# Reading substitutions in a nanobody against an AraC-type domain

The target is an AraC-type arabinose-binding/dimerisation domain-containing protein from Streptosporangiaceae.

Target sequence: MSTHVFFEPHEWSFQKLGHRGKLFESSSAVTSSNHLIIEIHGRLPAWLCQLECDFVYYVLEGHGTFHFEDRQENCKQGNLVTIPRGTKFTYEGDALKMLLTSTPPWGPAQERVFDDED

Starting nanobody, numbered sequentially along the chain: DVQLVESGGGLVQPGGSLRLSCAASGFTFSLYLMGWFRQAPGKEREFIGSIRVKWDWIFYAVSEKGRFTISRDNSKNTLYLQMNSLRPEDTAVYYCAASRRTSSSAGFAYWGQGTLVTVSS

Predicted starting complex, target first:
């Protein structure tokens, strides 16, 4: 069992509608943030807002587009995408794979989700 | 009034299964993030998993992957927790919780009274 070096998780923590993520178990040793592998094929069917977490994505593979209320920005392998808490966003990609770091650790109870009916 | 009522708890032997239900009333089910929690004697409340009902987006706590399954029946406004391969460590009061998916406040605003699950030979 590793205490400092962690393998990419085997099991998905969530998967739905082309969006899926795997949570690294490193949070037991480092409590200020957590990390997920995020994969998406297509576009998220809704907009997100993290009320309590700053998100930083690093693009591992593929390319995509992040959409914000006032702009959109393309991303590709090697790019860093920063999303301060309180920012409403969505994104899309074709085989887009990213490392997400959430500070503090992400959980679903602080995440808010909006669609056209909201 | 928003109400959440859990049921389906009881005594089960190790290795057994139970399905818990959470009947929700007083709100439009699809507008909510729903979650399952448990609290063992002398321990802090523990998150099990959640579902964003409209999109069927389910997230499980790492410790619970593989044994527990969250599902729902929108026609009955009911959330389910299927628990398999139960162990004595799963003994706890199980709670369901809810918050509006667009709330400006983090966390869960509404909680059920809980249902006791005892895993014992």
């Amino acid at each position: 069992m590793s205490t400092h070096v962690f393998f990419e998780p085997h099991e998905w923590s969530f998967q739905k509608l082309g969006h899926r993520g795997k949570l690294f178990e490193s949070s037991s040793a480092v409590t200020s943030s957590n990390h997920l592998i995020i994969e998406i094929h297509g576009r998220l069917p809704a907009w997100l807002c993290q009320l309590e977490c700053d998100f930083v994505y690093y693009v591992l593979e593929g390319h995509g587009t992040f959409h914000f209320e006032d702009r959109q920005e393309n991303c590709k392998q090697g790019n860093l995408v920063t999303i301060p808490r309180g920012t409403k966003f969505t994104y899309e990609g074709d085989a887009l794979k990213m490392l997400l770091t959430s500070t503090p650790p992400w959980g679903p109870a602080q995440e808010r989700v909006f669609d056209d009916e909201d | 009034d928003v109400q959440l009522v859990e049921s389906g708890g009881g005594l089960v032997q190790p290795g057994g299964s139970l399905r818990l239900s959470c009947a929700a009333s007083g709100f439009t089910f699809s507008l909510y993030l729903m979650g399952w929690f448990r609290q063992a004697p002398g321990k802090e409340r523990e998150f099990i998993g959640s579902i964003r009902v409209k999109w069927d987006w389910i997230f499980y706590a790492v410790s619970e992957k593989g044994r527990f399954t969250i599902s729902r029946d929108n026609s009955k406004n009911t959330l389910y927790l299927q628990m398999n391969s139960l162990r004595p460590e799963d003994t706890a009061v199980y709670y369901c919780a809810a918050s509006r998916r667009t709330s400006s406040s983090a966390g869960f605003a509404y909680w059920g009274q809980g249902t006791l699950v005892t895993v014992s030979s």

Every structure and binding outcome here is predicted, not measured.

## The CDR2 and CDR3 loops

What would you expect from D56P in the binder's CDR2? Expect much weaker predicted binding. D56 forms a salt bridge with target K16, and the variant has no reliable pose. Proline removes the charge and restricts the backbone, so either could be responsible.

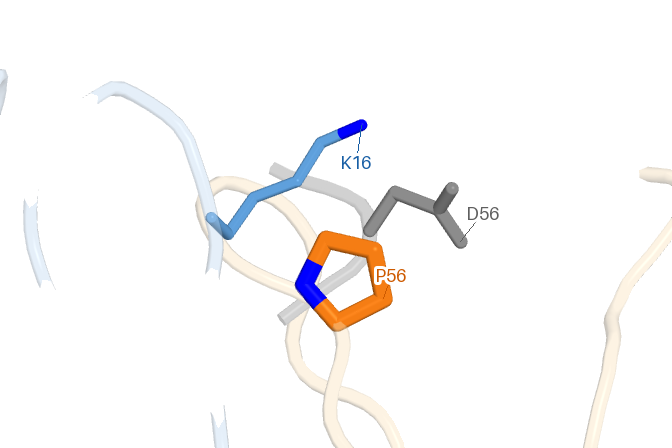
D56P laid onto the parent's pose near target K16, with the old side chain gray, the new one orange and the target blue. Only one of the repeated predictions is pictured each time, with dashes for its possible hydrogen bonds; only those that persist from model to model count as bonds in the text.

Is G107Q in CDR3 something you would regret ordering? Probably; predicted binding falls sharply. G107 makes a backbone hydrogen bond with target A109, and the variant cannot be placed with confidence. This close approach may need glycine's small size or flexibility.

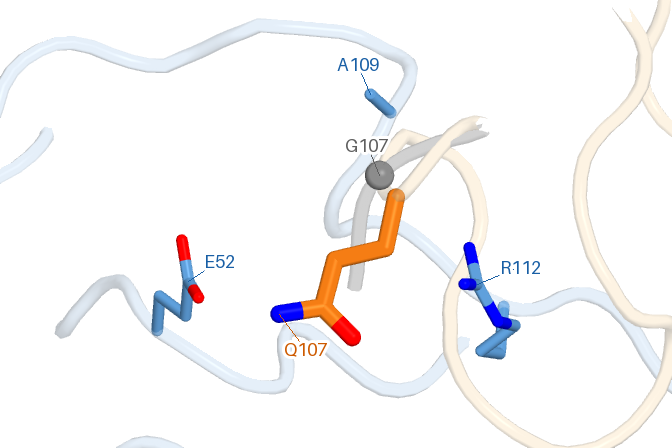
G107Q laid onto the parent's pose, beside target E52, A109 and R112.

Would a design with R52H, R101S and S105G beat the parent sequence? Probably not; they are predicted to be even. Salt bridges from R52 to target E111 and from R101 to target D115 and D118 vanish, as does the S105 backbone bond to target R112. New contacts may compensate: binder Y32 bonds to the backbone of target E111 and V113, and binder L33 meets target A109.

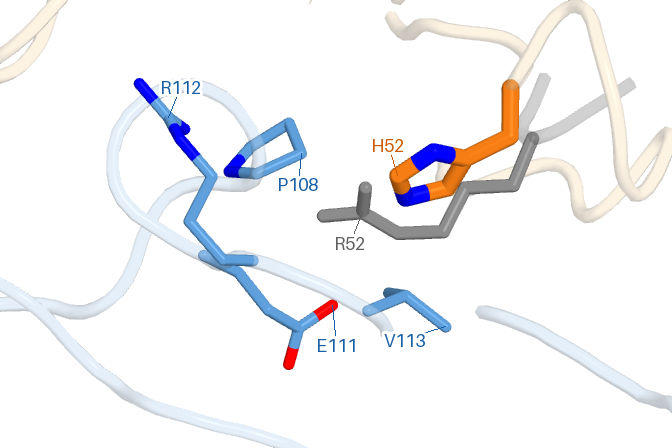
R52H with target P108, E111, R112 and V113.

Does D56G give better affinity than the parent sequence? No, predicted affinity is about equal. The salt bridge to target K16 disappears at little cost, which suggests that proline's earlier penalty comes from its effect on the backbone.

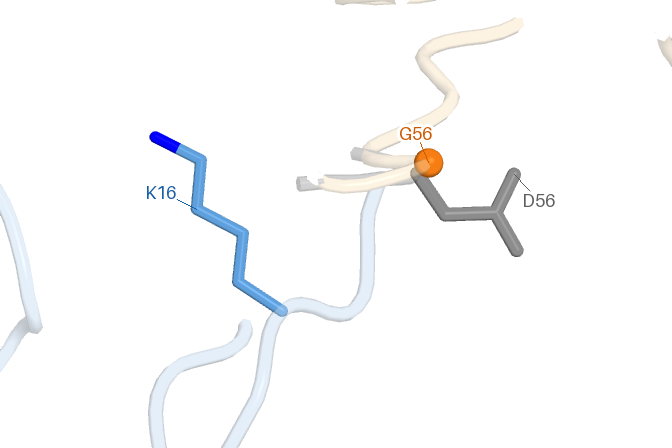
D56G beside target K16.

True or false: a design with W55Y, R101G and S104G would outperform the parent sequence. True, it is predicted to bind better, and it becomes the parent sequence. Y55 keeps tryptophan's contacts with target A46 and V113 and hydrogen-bonds to target D115, while binder W57 gains target A46 and L48. G101 gives up arginine's salt bridges, and G104 only grazes the target. No single substitution can take the credit.

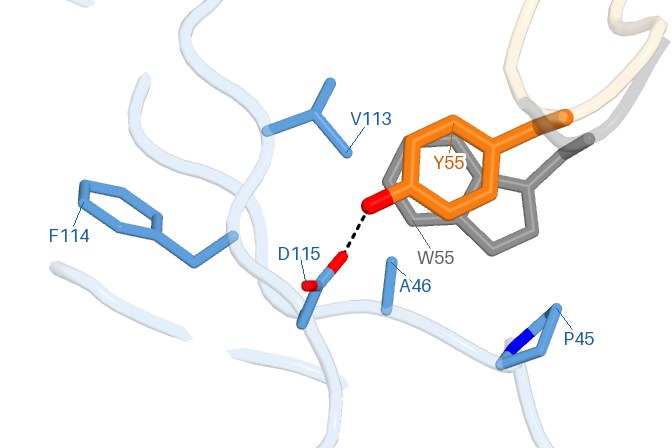
W55Y among target P45, A46, V113, F114 and D115.

## Around target P108 to V113

What would you expect from R52Y with Y55W? Expect a large drop in predicted binding. R52 pairs with target E111 and bonds to the backbone of target P108 and E111, whereas Y52 keeps only the contact with target V113. W55 touches more surface but loses the hydrogen bond to target D115.

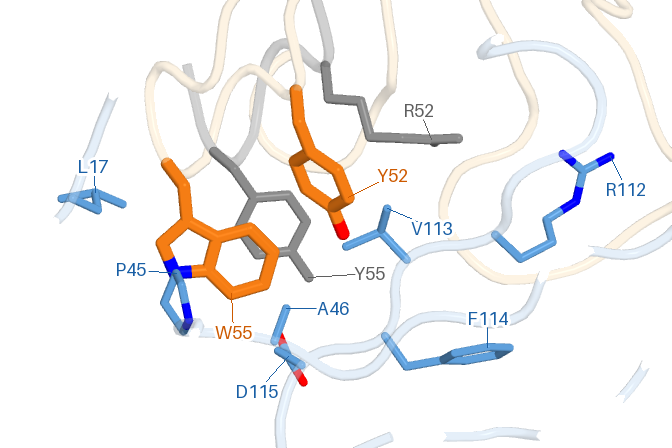
R52Y and Y55W with target L17, P45, A46, V113 and D115.

Would you regret ordering R52Y alone? Probably; computed binding is again far worse, even with Y55 retained. Tyrosine hydrogen-bonds to target E111 but replaces neither the salt bridge nor the bond to target P108. This parent sequence, with glycine at 101, seems to depend on R52.

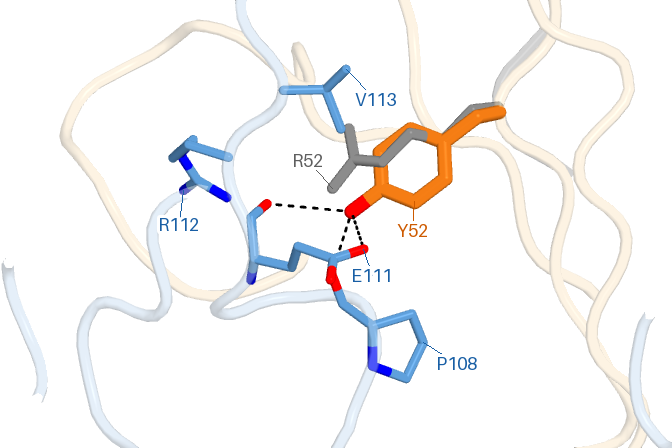
R52Y with target P108, E111, R112 and V113.

If a design with L33Y and G104S were built, would it beat the parent sequence? Probably not; it is predicted to fall far short, with no dependable pose. L33 in CDR1 rests against target P108 and A109, where a larger ring may not fit. G104 hardly reaches the target, but this design cannot separate the substitutions.

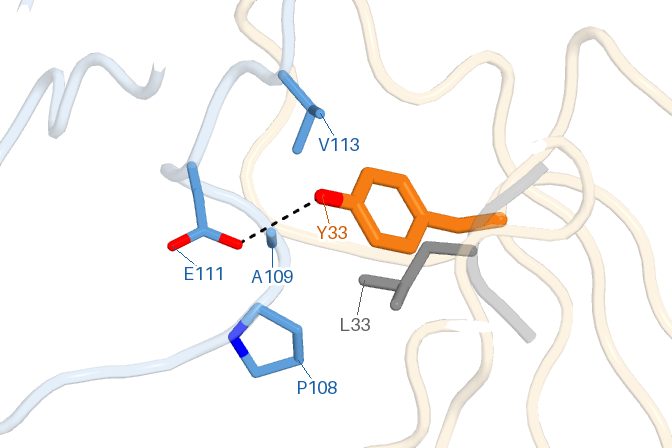
L33Y near target P108, A109, E111 and V113.

Does R52Y with G101R give better affinity? Yes, predicted affinity improves, and both substitutions are carried forward. Where glycine only brushes target R112, R101 bonds to the backbone of target V113 and forms salt bridges with target D115 and D118. Neighbouring binder T102 settles against target F114 and D118, while Y52 trades arginine's salt bridge for hydrogen bonding and packing with target E111. Since R52Y alone fares so badly, G101R accounts for the rescue, perhaps by anchoring CDR3 to the acidic patch.

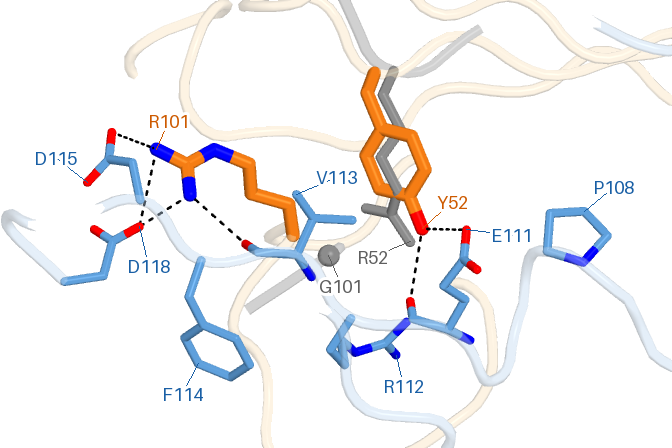
R52Y and G101R with target E111, V113, F114, D115 and D118.

## Target R112 and its neighbours

True or false: S103R would outperform the parent sequence. False, it is predicted to bind far worse. S103 lies against target R112 and hydrogen-bonds to it through the backbone, but R103 merely skims target F114. Binder G107 also loses its bond to target R112. A long, positive side chain probably sits poorly beside that arginine.

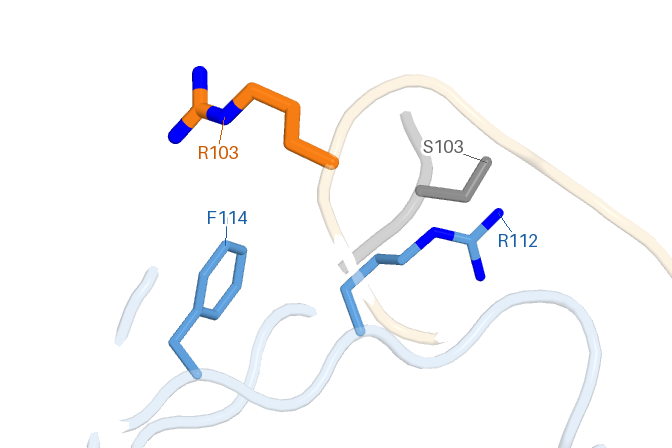
S103R beside target R112 and F114.

What would you expect from Y55R, S103W and F108W together? Expect much weaker predicted binding. No convincing pose emerges. In the parent sequence, Y55 covers target A46 and V113, S103 holds target R112, and F108 touches target A109. New charge or bulk could upset any of these sites.

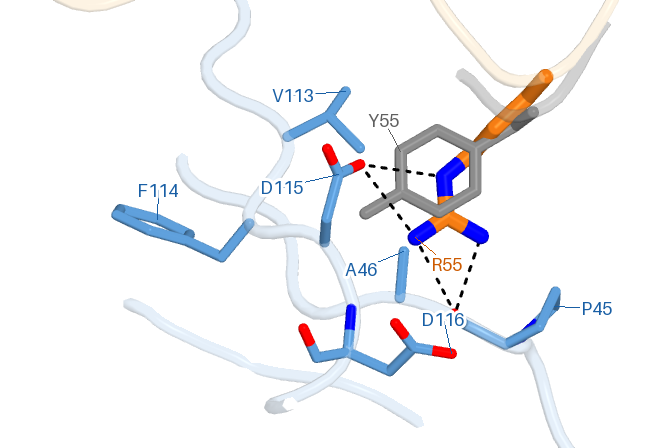
Y55R near target P45, A46, V113 and D115.

Is Y52H with S105G an order you would regret? Probably; modelled binding is far poorer. H52 still touches target V113 but loses tyrosine's hydrogen bonds to target E111, perhaps because it is shorter. G105 keeps its backbone bond to target R112, although binder S103 and G107 each lose some contact there. Both H52 and G105 appear in an earlier design that ties its parent, so their cost seems to depend on context.

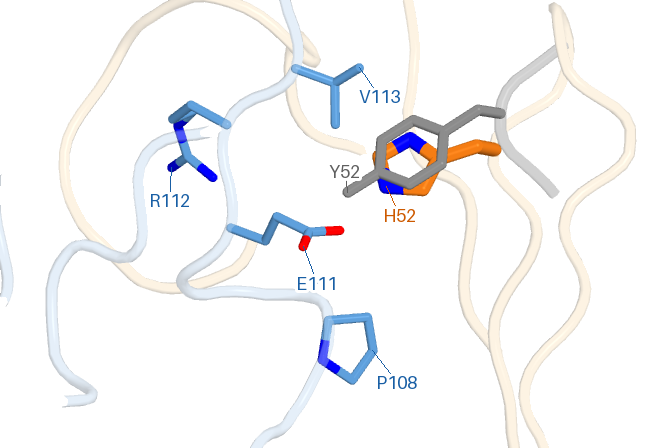
Y52H with target P108, E111, R112 and V113.

Assuming S99K were built, would it beat the parent sequence? Most likely, yes; predicted binding improves, and K99 is kept. Serine at this early CDR3 position scarcely reaches target R112. Lysine lies against target A109 and bonds to the backbone of target E111, a bond that binder Y52 now gives up. Its longer reach plausibly explains the gain, and binder T102 also picks up a backbone bond to target R112.

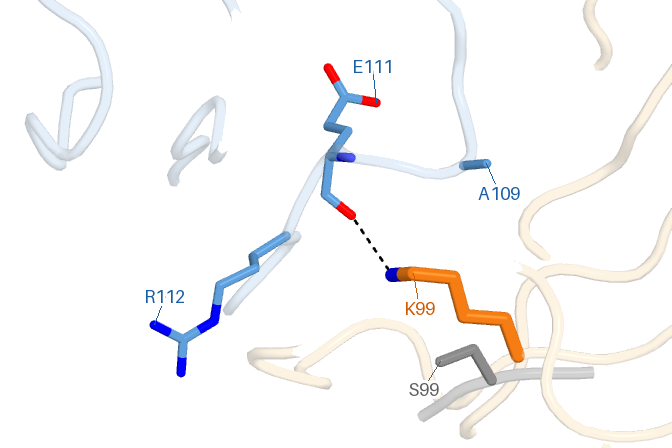
S99K with target A109, E111 and R112.

Does K99R with A106S raise affinity? No, predicted affinity is about equal, so the parent sequence stays. R99 does lysine's job and adds a bond to the backbone of target A109. S106 turns alanine's contact with target E52 into a hydrogen bond. Binder R101, however, loses its salt bridge to target D115, which may offset these additions.

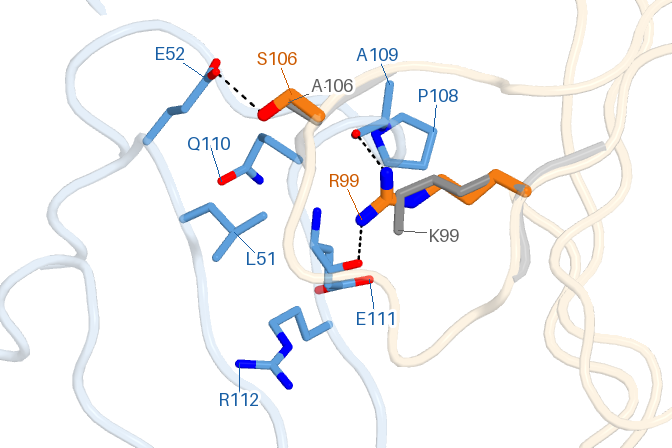
K99R and A106S with target E52, A109, Q110 and E111.

True or false: G104S would outperform the parent sequence. False, the two are predicted to tie, and G104 stays. Serine makes fuller contact with target R112 without evident benefit. Its tolerance here points to L33Y as the likelier problem in the earlier pairing, although the parent sequence has since changed.

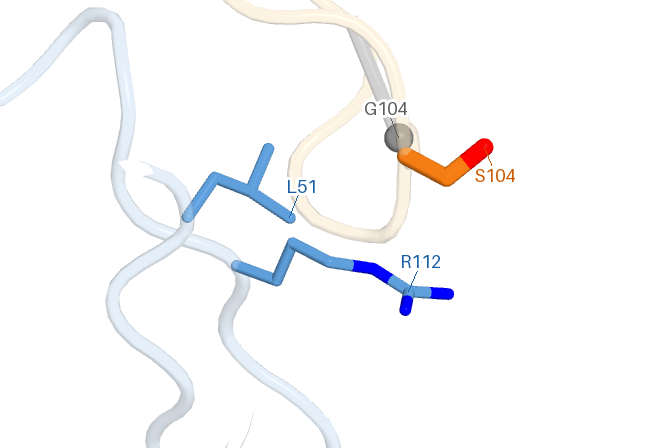
G104S beside target L51 and R112.

## The target's acidic tail and L51 loop

What would you expect from Y52R with R101P? Expect far weaker computed binding. R52 regains the salt bridge to target E111. P101 keeps a backbone bond with target V113 but cannot pair with target D115 and D118, and binder T102 loses target F114 and D118. An earlier design improves with R52 and G101, so lost charge is unlikely to be the whole reason; proline may also distort the loop.

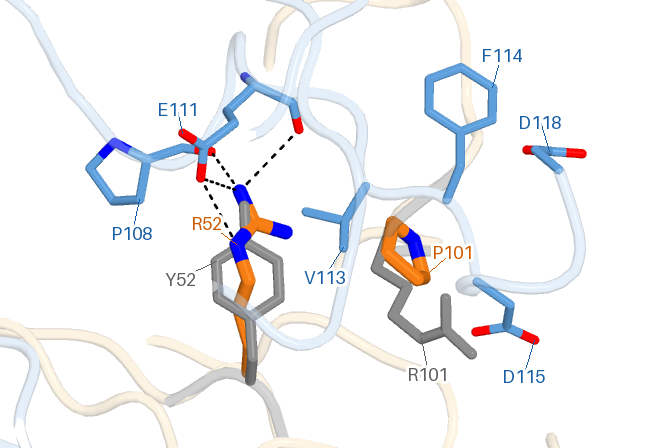
Y52R and R101P with target E111, V113, F114, D115 and D118.

Would you regret ordering a binder with Y52R, R101D and A109D? Probably; predicted binding gets worse. R52 again pairs with target E111, and binder position 109 makes no lasting contact before or after. D101 keeps the backbone bond with target V113 but replaces the salt bridges with a negative charge that target D115 and D118 may repel. The contacts do not explain why this design suffers less than the proline one.

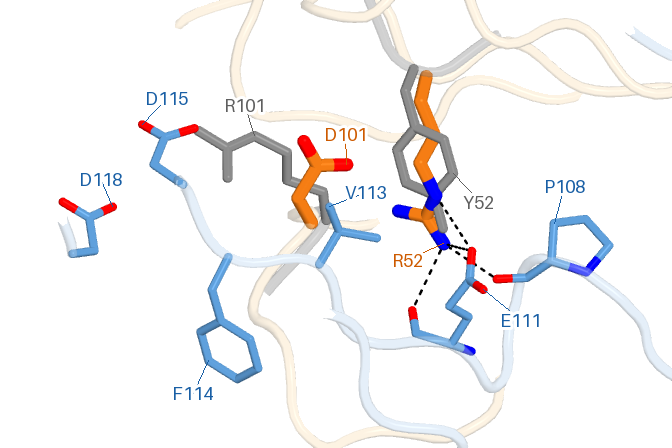
Y52R and R101D with target E111, V113, F114, D115 and D118.

Would S105H beat the parent sequence? Probably not; the predictions are level, and S105 stays. Either side chain only brushes target L51 and A109, so there appears to be room for the ring but little for it to grip.

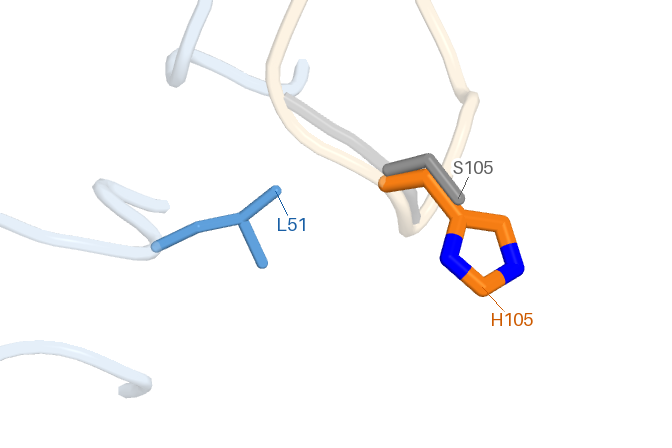
S105H beside target L51.

## The whole interface

The best design carries R52Y, W55Y, S99K and S104G, and is predicted to bind far better than the starting nanobody.

Its sequence: DVQLVESGGGLVQPGGSLRLSCAASGFTFSLYLMGWFRQAPGKEREFIGSIYVKYDWIFYAVSEKGRFTISRDNSKNTLYLQMNSLRPEDTAVYYCAAKRRTSGSAGFAYWGQGTLVTVSS

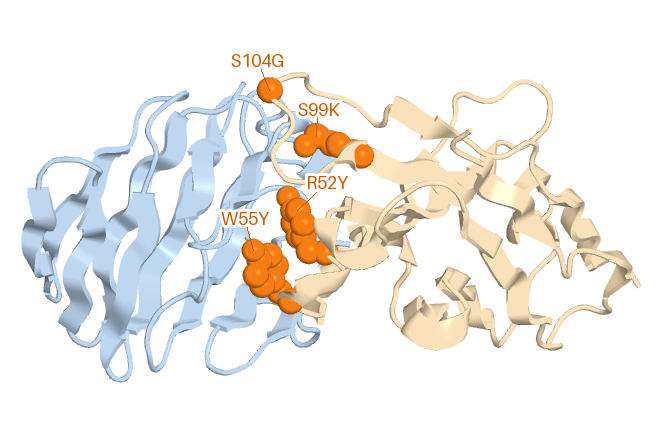
The final complex, with the target pale blue, the binder pale orange and the side chains that differ from the start as orange spheres.

The predictions favor a binder that follows the target from P108 to D118, combining backbone hydrogen bonds with positive charge at the acidic end. In CDR3, that means a long, basic side chain at 99 to reach the backbone of target E111, and arginine at 101 to pair with target D115 and D118. They also favor keeping S103 and G107 small, while positions 104 and 105 tolerate the single substitutions tried.

In CDR2, position 52 is best read together with 101: tyrosine serves against target E111 when R101 is present, whereas arginine is favored alongside G101. Y55 offers a ring for target A46 and V113 and a hydrogen bond to target D115, though its benefit is never isolated. Binder K54 adds salt bridges to the acidic tail, and binder L33, F47, W57, F59 and F108 supply nonpolar contact, but none is varied alone. The charge of binder D56 appears dispensable.

The predictions disfavor proline at binder position 56, arginine at 103 and glutamine at 107. With less certainty, because these come with other substitutions, they also disfavor tyrosine at 33 and proline or aspartate at 101.